Biochemist: The target is urease subunit beta from Marinomonas sp.: MIPGEIQVAEGVIELNVGRKTVKIRVENTGDRPVQIGSHYHFYEVNPALSFDRELTKGFRLNIASGTAVRFEPGQGREVELVEYAGTKTIYGFRGEVMGKLVGAE

The starting antibody Fv, numbered sequentially along each chain, is: VH: QITLKESGPTLVKPTQTLTLTCTVSGFSLTKYTIHWIRQPPGKALEWLGVIYPNGKAHYNAAFMSRLTITKDNSKNQVVLTMNNMDPVDTATYYCARRDLSYWLFDYWGQGTLVTVSS VL: DIQMTQSPSSLSASVGDRVTITCKASQDIDEDLAWYQQKPGKAPKLLIYDASKLHTGVPDRFSGSGYGTDFTFTISSLQPEDIATYFCQQTFFRTATFGQGTKLEIK

Structural biologist: All structures and binding effects here are computed rather than measured.

Biochemist: What happens to binding in the first round, with heavy-chain Trp103→Asn and light-chain Arg94→Gln?

Structural biologist: It likely goes down. Both CDR3 loops lose a large side chain, but neither version is placed reliably on the target, so contacts cannot explain why.

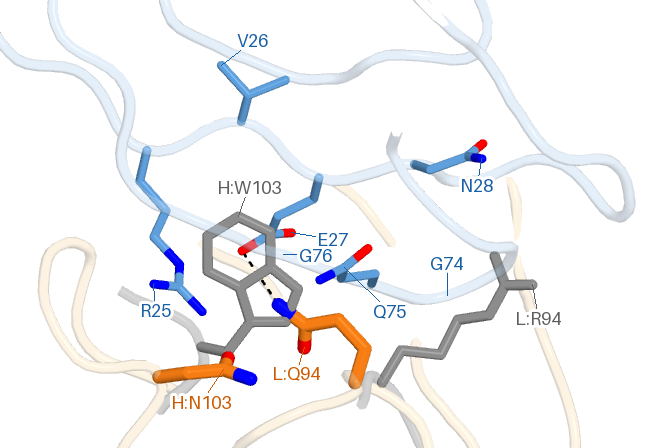
Light-chain Arg94→Gln and heavy-chain Trp103→Asn near target Arg25, Glu27 and Gly74, with old side chains gray, new ones orange and target residues blue. Each close-up shows one of several predicted models, with close polar atoms joined by dashes; the text goes by what most predictions agree on, which may be fewer bonds.

Biochemist: Summarise the consequence of heavy-chain Ser101→Tyr and Trp103→His with light-chain Arg94→Met.

Structural biologist: Reduced binding is predicted. The docking remains uncertain, and no single CDR3 mutation can be blamed.

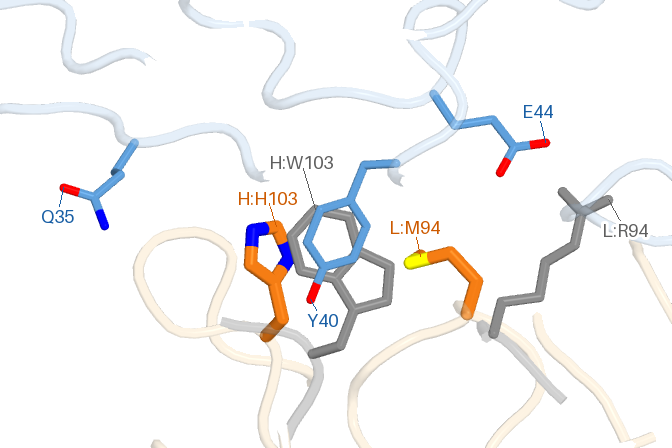
Light-chain Arg94→Met and heavy-chain Trp103→His near target Gln35, Tyr40 and Glu44, with the old binder overlaid on the new pose.

Biochemist: Do heavy-chain Tyr52→Thr and Tyr102→Trp with light-chain Asp32→Thr do anything to binding?

Structural biologist: Yes, they are expected to weaken it. They alter CDR-H2, CDR-H3 and CDR-L1, with no dependable geometry to interpret.

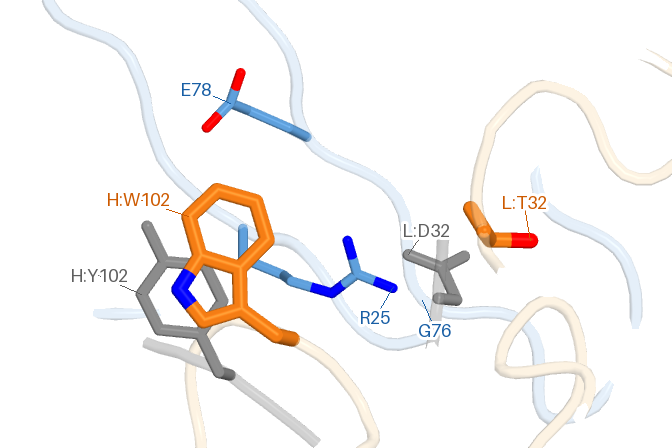
Heavy-chain Tyr102→Trp and light-chain Asp32→Thr near target Arg25, Gly76 and Glu78.

Biochemist: Do heavy-chain Tyr52→Leu, Ser101→Tyr and Trp103→Asp reduce the computed affinity?

Structural biologist: Yes, predicted affinity falls, again without a trustworthy binding mode. The starting design remains the parent sequence.

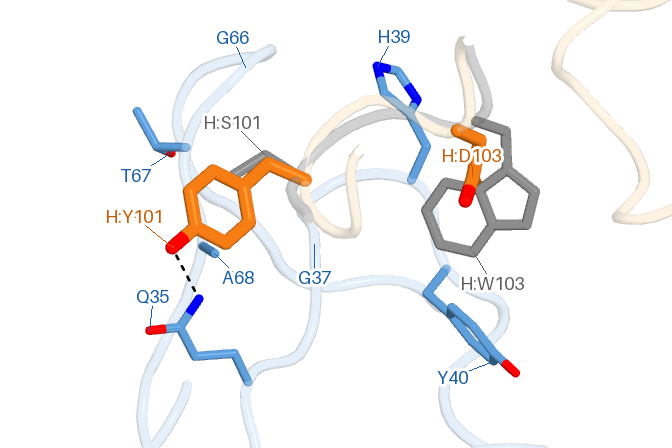
Heavy-chain Ser101→Tyr and Trp103→Asp near target His39, Tyr40 and Thr67, with the old binder overlaid on the new pose.

Biochemist: Would heavy-chain Trp103→His and Phe105→Tyr, both in CDR-H3, be a step backward?

Structural biologist: No, a large predicted step forward, and both enter the parent sequence. The antibody now docks in a defined way: heavy-chain His103 rests against target Glu27 and hydrogen-bonds to the backbone of target Gly74, while heavy-chain Tyr105 makes no consistent contact. A compact polar ring may suit this spot, but histidine also appears in the losing second round, so context matters and neither mutation gets sole credit.

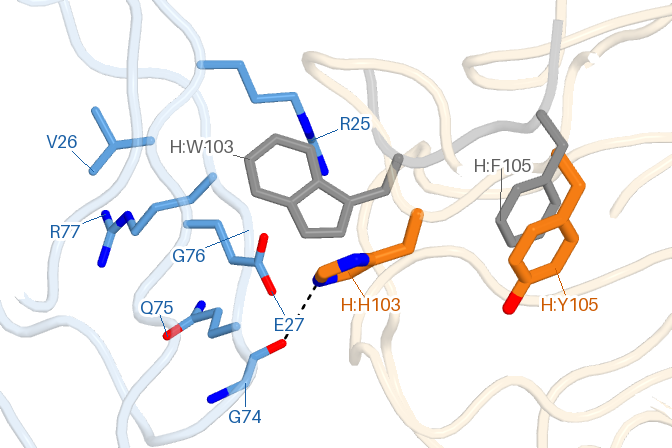
Heavy-chain Trp103→His and Phe105→Tyr near target Glu27, Gly74 and Gln75.

Biochemist: What happens with heavy-chain His58→Tyr and Ser101→Tyr plus light-chain Asp32→Tyr?

Structural biologist: Beforehand, heavy-chain His58 in CDR-H2 hydrogen-bonds to the backbone of target Thr29. Heavy-chain Ser101 touches target Arg25 and bonds to it through its own backbone, while light-chain Asp32 forms a salt bridge with that arginine. Predicted binding goes up greatly, and all three mutations carry forward.

Heavy-chain Tyr58 keeps the backbone bond and reaches target Asp31. Heavy-chain Tyr101 lies across target Arg25, Ser50, Phe51 and Asp52, hydrogen-bonding to the last one's backbone. Light-chain Tyr32 meets target Arg25 and Arg77 and bonds to the backbone of target Glu78. Broad rings with polar tips plausibly cover this surface well enough to offset the lost salt bridge and the new proximity of two acids, light-chain Glu31 and target Glu78.

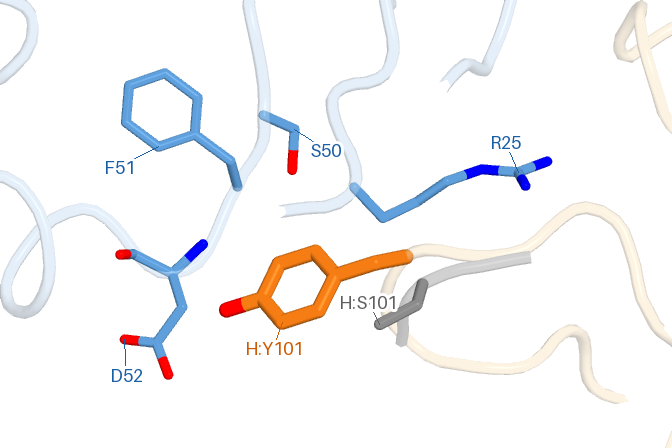
Heavy-chain Ser101→Tyr near target Arg25, Ser50, Phe51 and Asp52.

Biochemist: Summarise the effect of heavy-chain Tyr101→Glu and His103→Gln with light-chain Tyr32→Asp.

Structural biologist: The outgoing tyrosines both contact target Arg25, and the histidine contacts target Glu27 and Gly74. Sharply reduced binding is predicted. The variant has no reliable placement, perhaps because it loses three rings and brings two acids to an already acid-rich site.

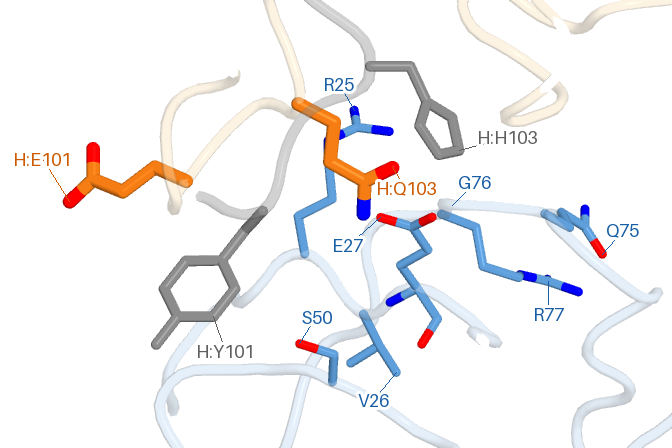
Heavy-chain His103→Gln and Tyr101→Glu near target Arg25, Glu27 and Ser50.

Biochemist: Do heavy-chain Thr33→Asp and light-chain Tyr32→Asp change binding at all?

Structural biologist: The CDR-H1 threonine has no stable contact, whereas the tyrosine touches target Arg25, Arg77 and Glu78. Yes, modelled binding weakens greatly. Light-chain Asp32 regains its salt bridge with target Arg25, but heavy-chain Asp33 sits near target Glu27. Heavy-chain Tyr52 loses its packing against that glutamate, and heavy-chain Tyr58 loses its backbone bond. Charge repulsion and lost aromatic contact probably both contribute.

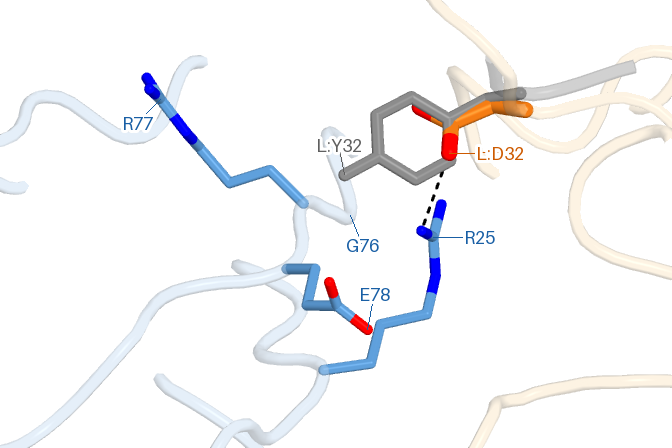
Light-chain Tyr32→Asp near target Arg25, Arg77 and Glu78.

Biochemist: Do heavy-chain Tyr58→Asn and light-chain Arg94→His lower the predicted affinity?

Structural biologist: The tyrosine contacts target Thr29 and Asp31, and the arginine hydrogen-bonds to the backbones of target Thr29, Gly30 and Gly74. Yes, predicted affinity drops steeply. The asparagine retains the bond to target Thr29, but the histidine engages only target Gly74. The antibody shifts, and heavy-chain Arg98 loses its salt bridge with target Glu27 and approaches the like-charged target Arg25. Light-chain Arg94's reach may help set the orientation, though this round does not isolate it.

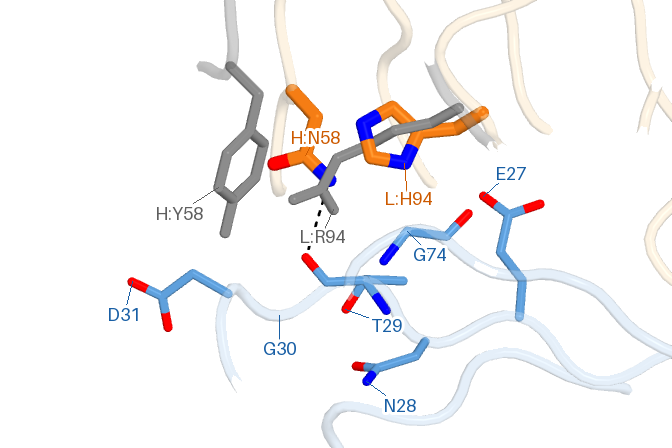
Light-chain Arg94→His and heavy-chain Tyr58→Asn near target Thr29, Gly30, Asp31 and Gly74.

Biochemist: Would heavy-chain Arg98→Asn with light-chain Phe93→Trp and Thr95→Ser be a setback?

Structural biologist: The arginine pairs with target Glu27. In CDR-L3, the phenylalanine leans on target Gln75 and the threonine has no regular partner. Yes, binding is predicted to worsen. The tryptophan reaches target Glu72 as well as Gln75 and the serine stays unengaged, but the asparagine only grazes target Glu27. Losing the salt bridge probably outweighs the gains, which include a hydrogen bond from heavy-chain His103 to that glutamate.

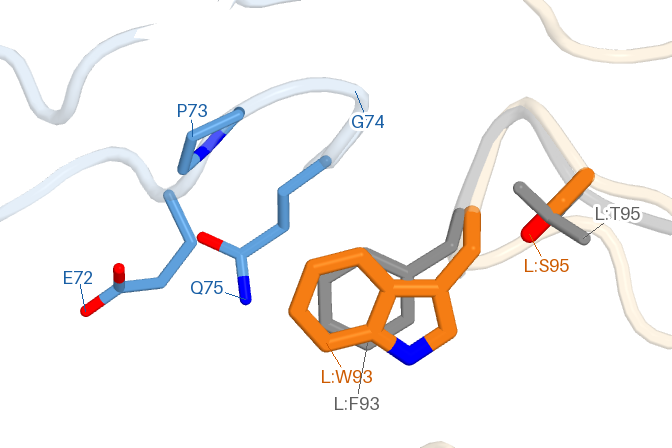
Light-chain Phe93→Trp and Thr95→Ser near target Glu72 and Gln75.

Biochemist: What happens to binding with light-chain Tyr32→Asp, Phe92→Leu and Ala96→Gly?

Structural biologist: The tyrosine lies against target Arg25 and Arg77. The phenylalanine touches target Gln75 and pairs backbone to backbone with target Gly76, and the alanine has no lasting contact. Binding is expected to go down. Leucine preserves both of the phenylalanine's interactions and glycine adds none, so suspicion falls on the aspartate, whose salt bridge with target Arg25 again seems a poor exchange for the ring.

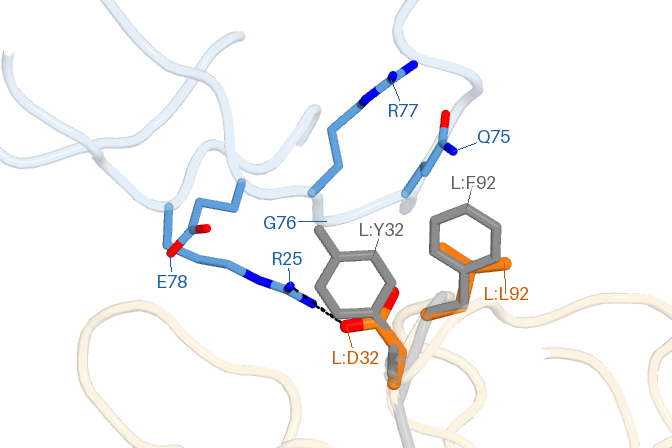
Light-chain Phe92→Leu and Tyr32→Asp near target Arg25, Gln75, Gly76 and Arg77.

Biochemist: Summarise the consequence of light-chain Phe92→Leu and Phe93→Tyr.

Structural biologist: Both phenylalanines touch target Gln75, and the first also makes the backbone bond with target Gly76. Slightly enhanced binding is predicted, and both mutations join the parent sequence. Those contacts persist, and the tyrosine adds a hydrogen bond to target Gln75. That may explain the small gain, although light-chain Thr91 loses a backbone bond to target Arg25 and the leucine's share is unknown.

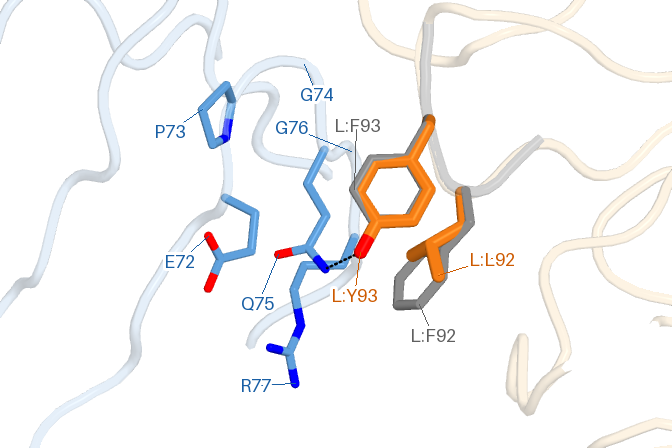
Light-chain Phe93→Tyr and Phe92→Leu near target Gln75 and Gly76.

Biochemist: Do heavy-chain Lys31→Ser and Asp99→Leu with light-chain Ala96→Gly do anything to binding?

Structural biologist: These residues, in CDR-H1, CDR-H3 and CDR-L3, have no persistent target contacts. Not really, the predicted effect is about neutral. Their replacements are equally unengaged, which probably explains it, and the parent sequence stays.

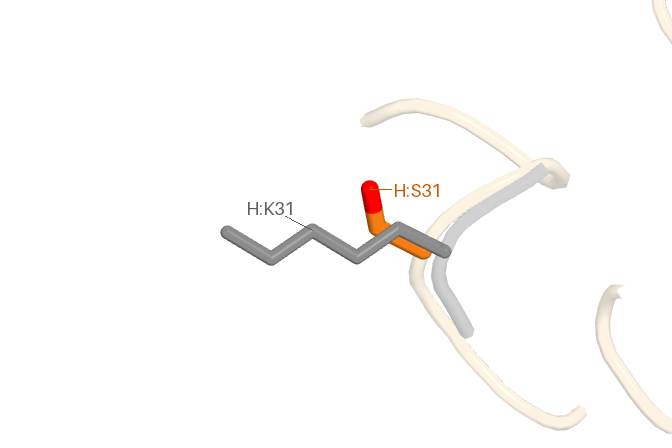
Heavy-chain Lys31→Ser, with no target residue close enough to draw.

Biochemist: Do heavy-chain Tyr101→Asn and light-chain Arg94→Tyr reduce the predicted affinity?

Structural biologist: The outgoing tyrosine covers target Arg25 and Ser50 through Asp52, and the arginine links target Thr29, Gly30 and Gly74. Yes, computed affinity falls a long way. The asparagine touches only target Ile24. The new tyrosine keeps the interactions with target Gly74 and rests on target Thr29, but lacks the bonds to the Thr29 and Gly30 backbones. The antibody moves, breaking the salt bridge between heavy-chain Arg98 and target Glu27. Both replaced residues probably act as anchors.

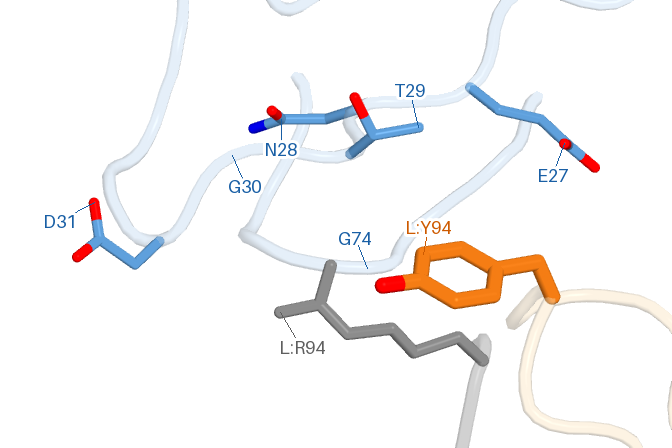
Light-chain Arg94→Tyr near target Thr29, Gly30 and Gly74.

Biochemist: Which design comes out best overall?

Structural biologist: The one from round twelve, predicted to bind far better than the start. It carries heavy-chain His58→Tyr, Ser101→Tyr, Trp103→His and Phe105→Tyr, with light-chain Asp32→Tyr, Phe92→Leu and Phe93→Tyr.

Its sequence is: VH: QITLKESGPTLVKPTQTLTLTCTVSGFSLTKYTIHWIRQPPGKALEWLGVIYPNGKAYYNAAFMSRLTITKDNSKNQVVLTMNNMDPVDTATYYCARRDLYYHLYDYWGQGTLVTVSS VL: DIQMTQSPSSLSASVGDRVTITCKASQDIDEYLAWYQQKPGKAPKLLIYDASKLHTGVPDRFSGSGYGTDFTFTISSLQPEDIATYFCQQTLYRTATFGQGTKLEIK

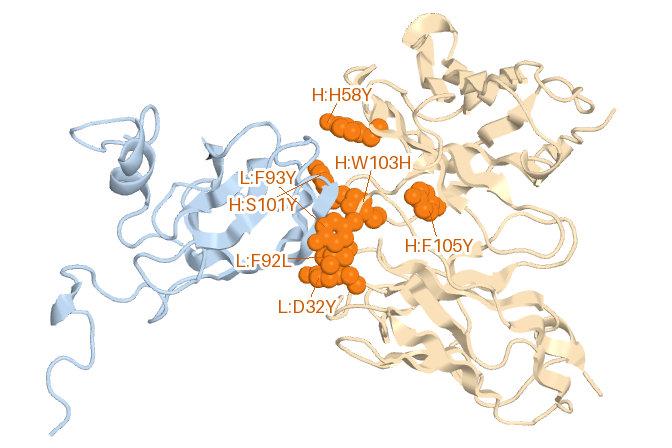
The final complex, with the target pale blue, the binder pale orange and side chains that differ from the start as orange spheres.

Biochemist: What does this target want from a binder?

Structural biologist: The predictions favor tyrosines around target Arg25, at heavy-chain 101 and 102 and light-chain 32, with light-chain Asp50 supplying the countercharge. For target Glu27, they favor a salt bridge from heavy-chain Arg98, supported by the polar rings of heavy-chain Tyr52 and His103.

Exposed target backbone appears to suit hydrogen-bonding side chains with reach: heavy-chain Tyr58 for Thr29, and light-chain Arg94 for Thr29 and Gly30. Beside target Gln75, light-chain 92 accepts leucine or phenylalanine, and light-chain Tyr93 may add a little.

The predictions argue against trading the contact tyrosines for acids or small amides, placing an acid near target Glu27, or replacing either anchoring arginine. Because the mutations come in groups, each of these preferences remains an inference.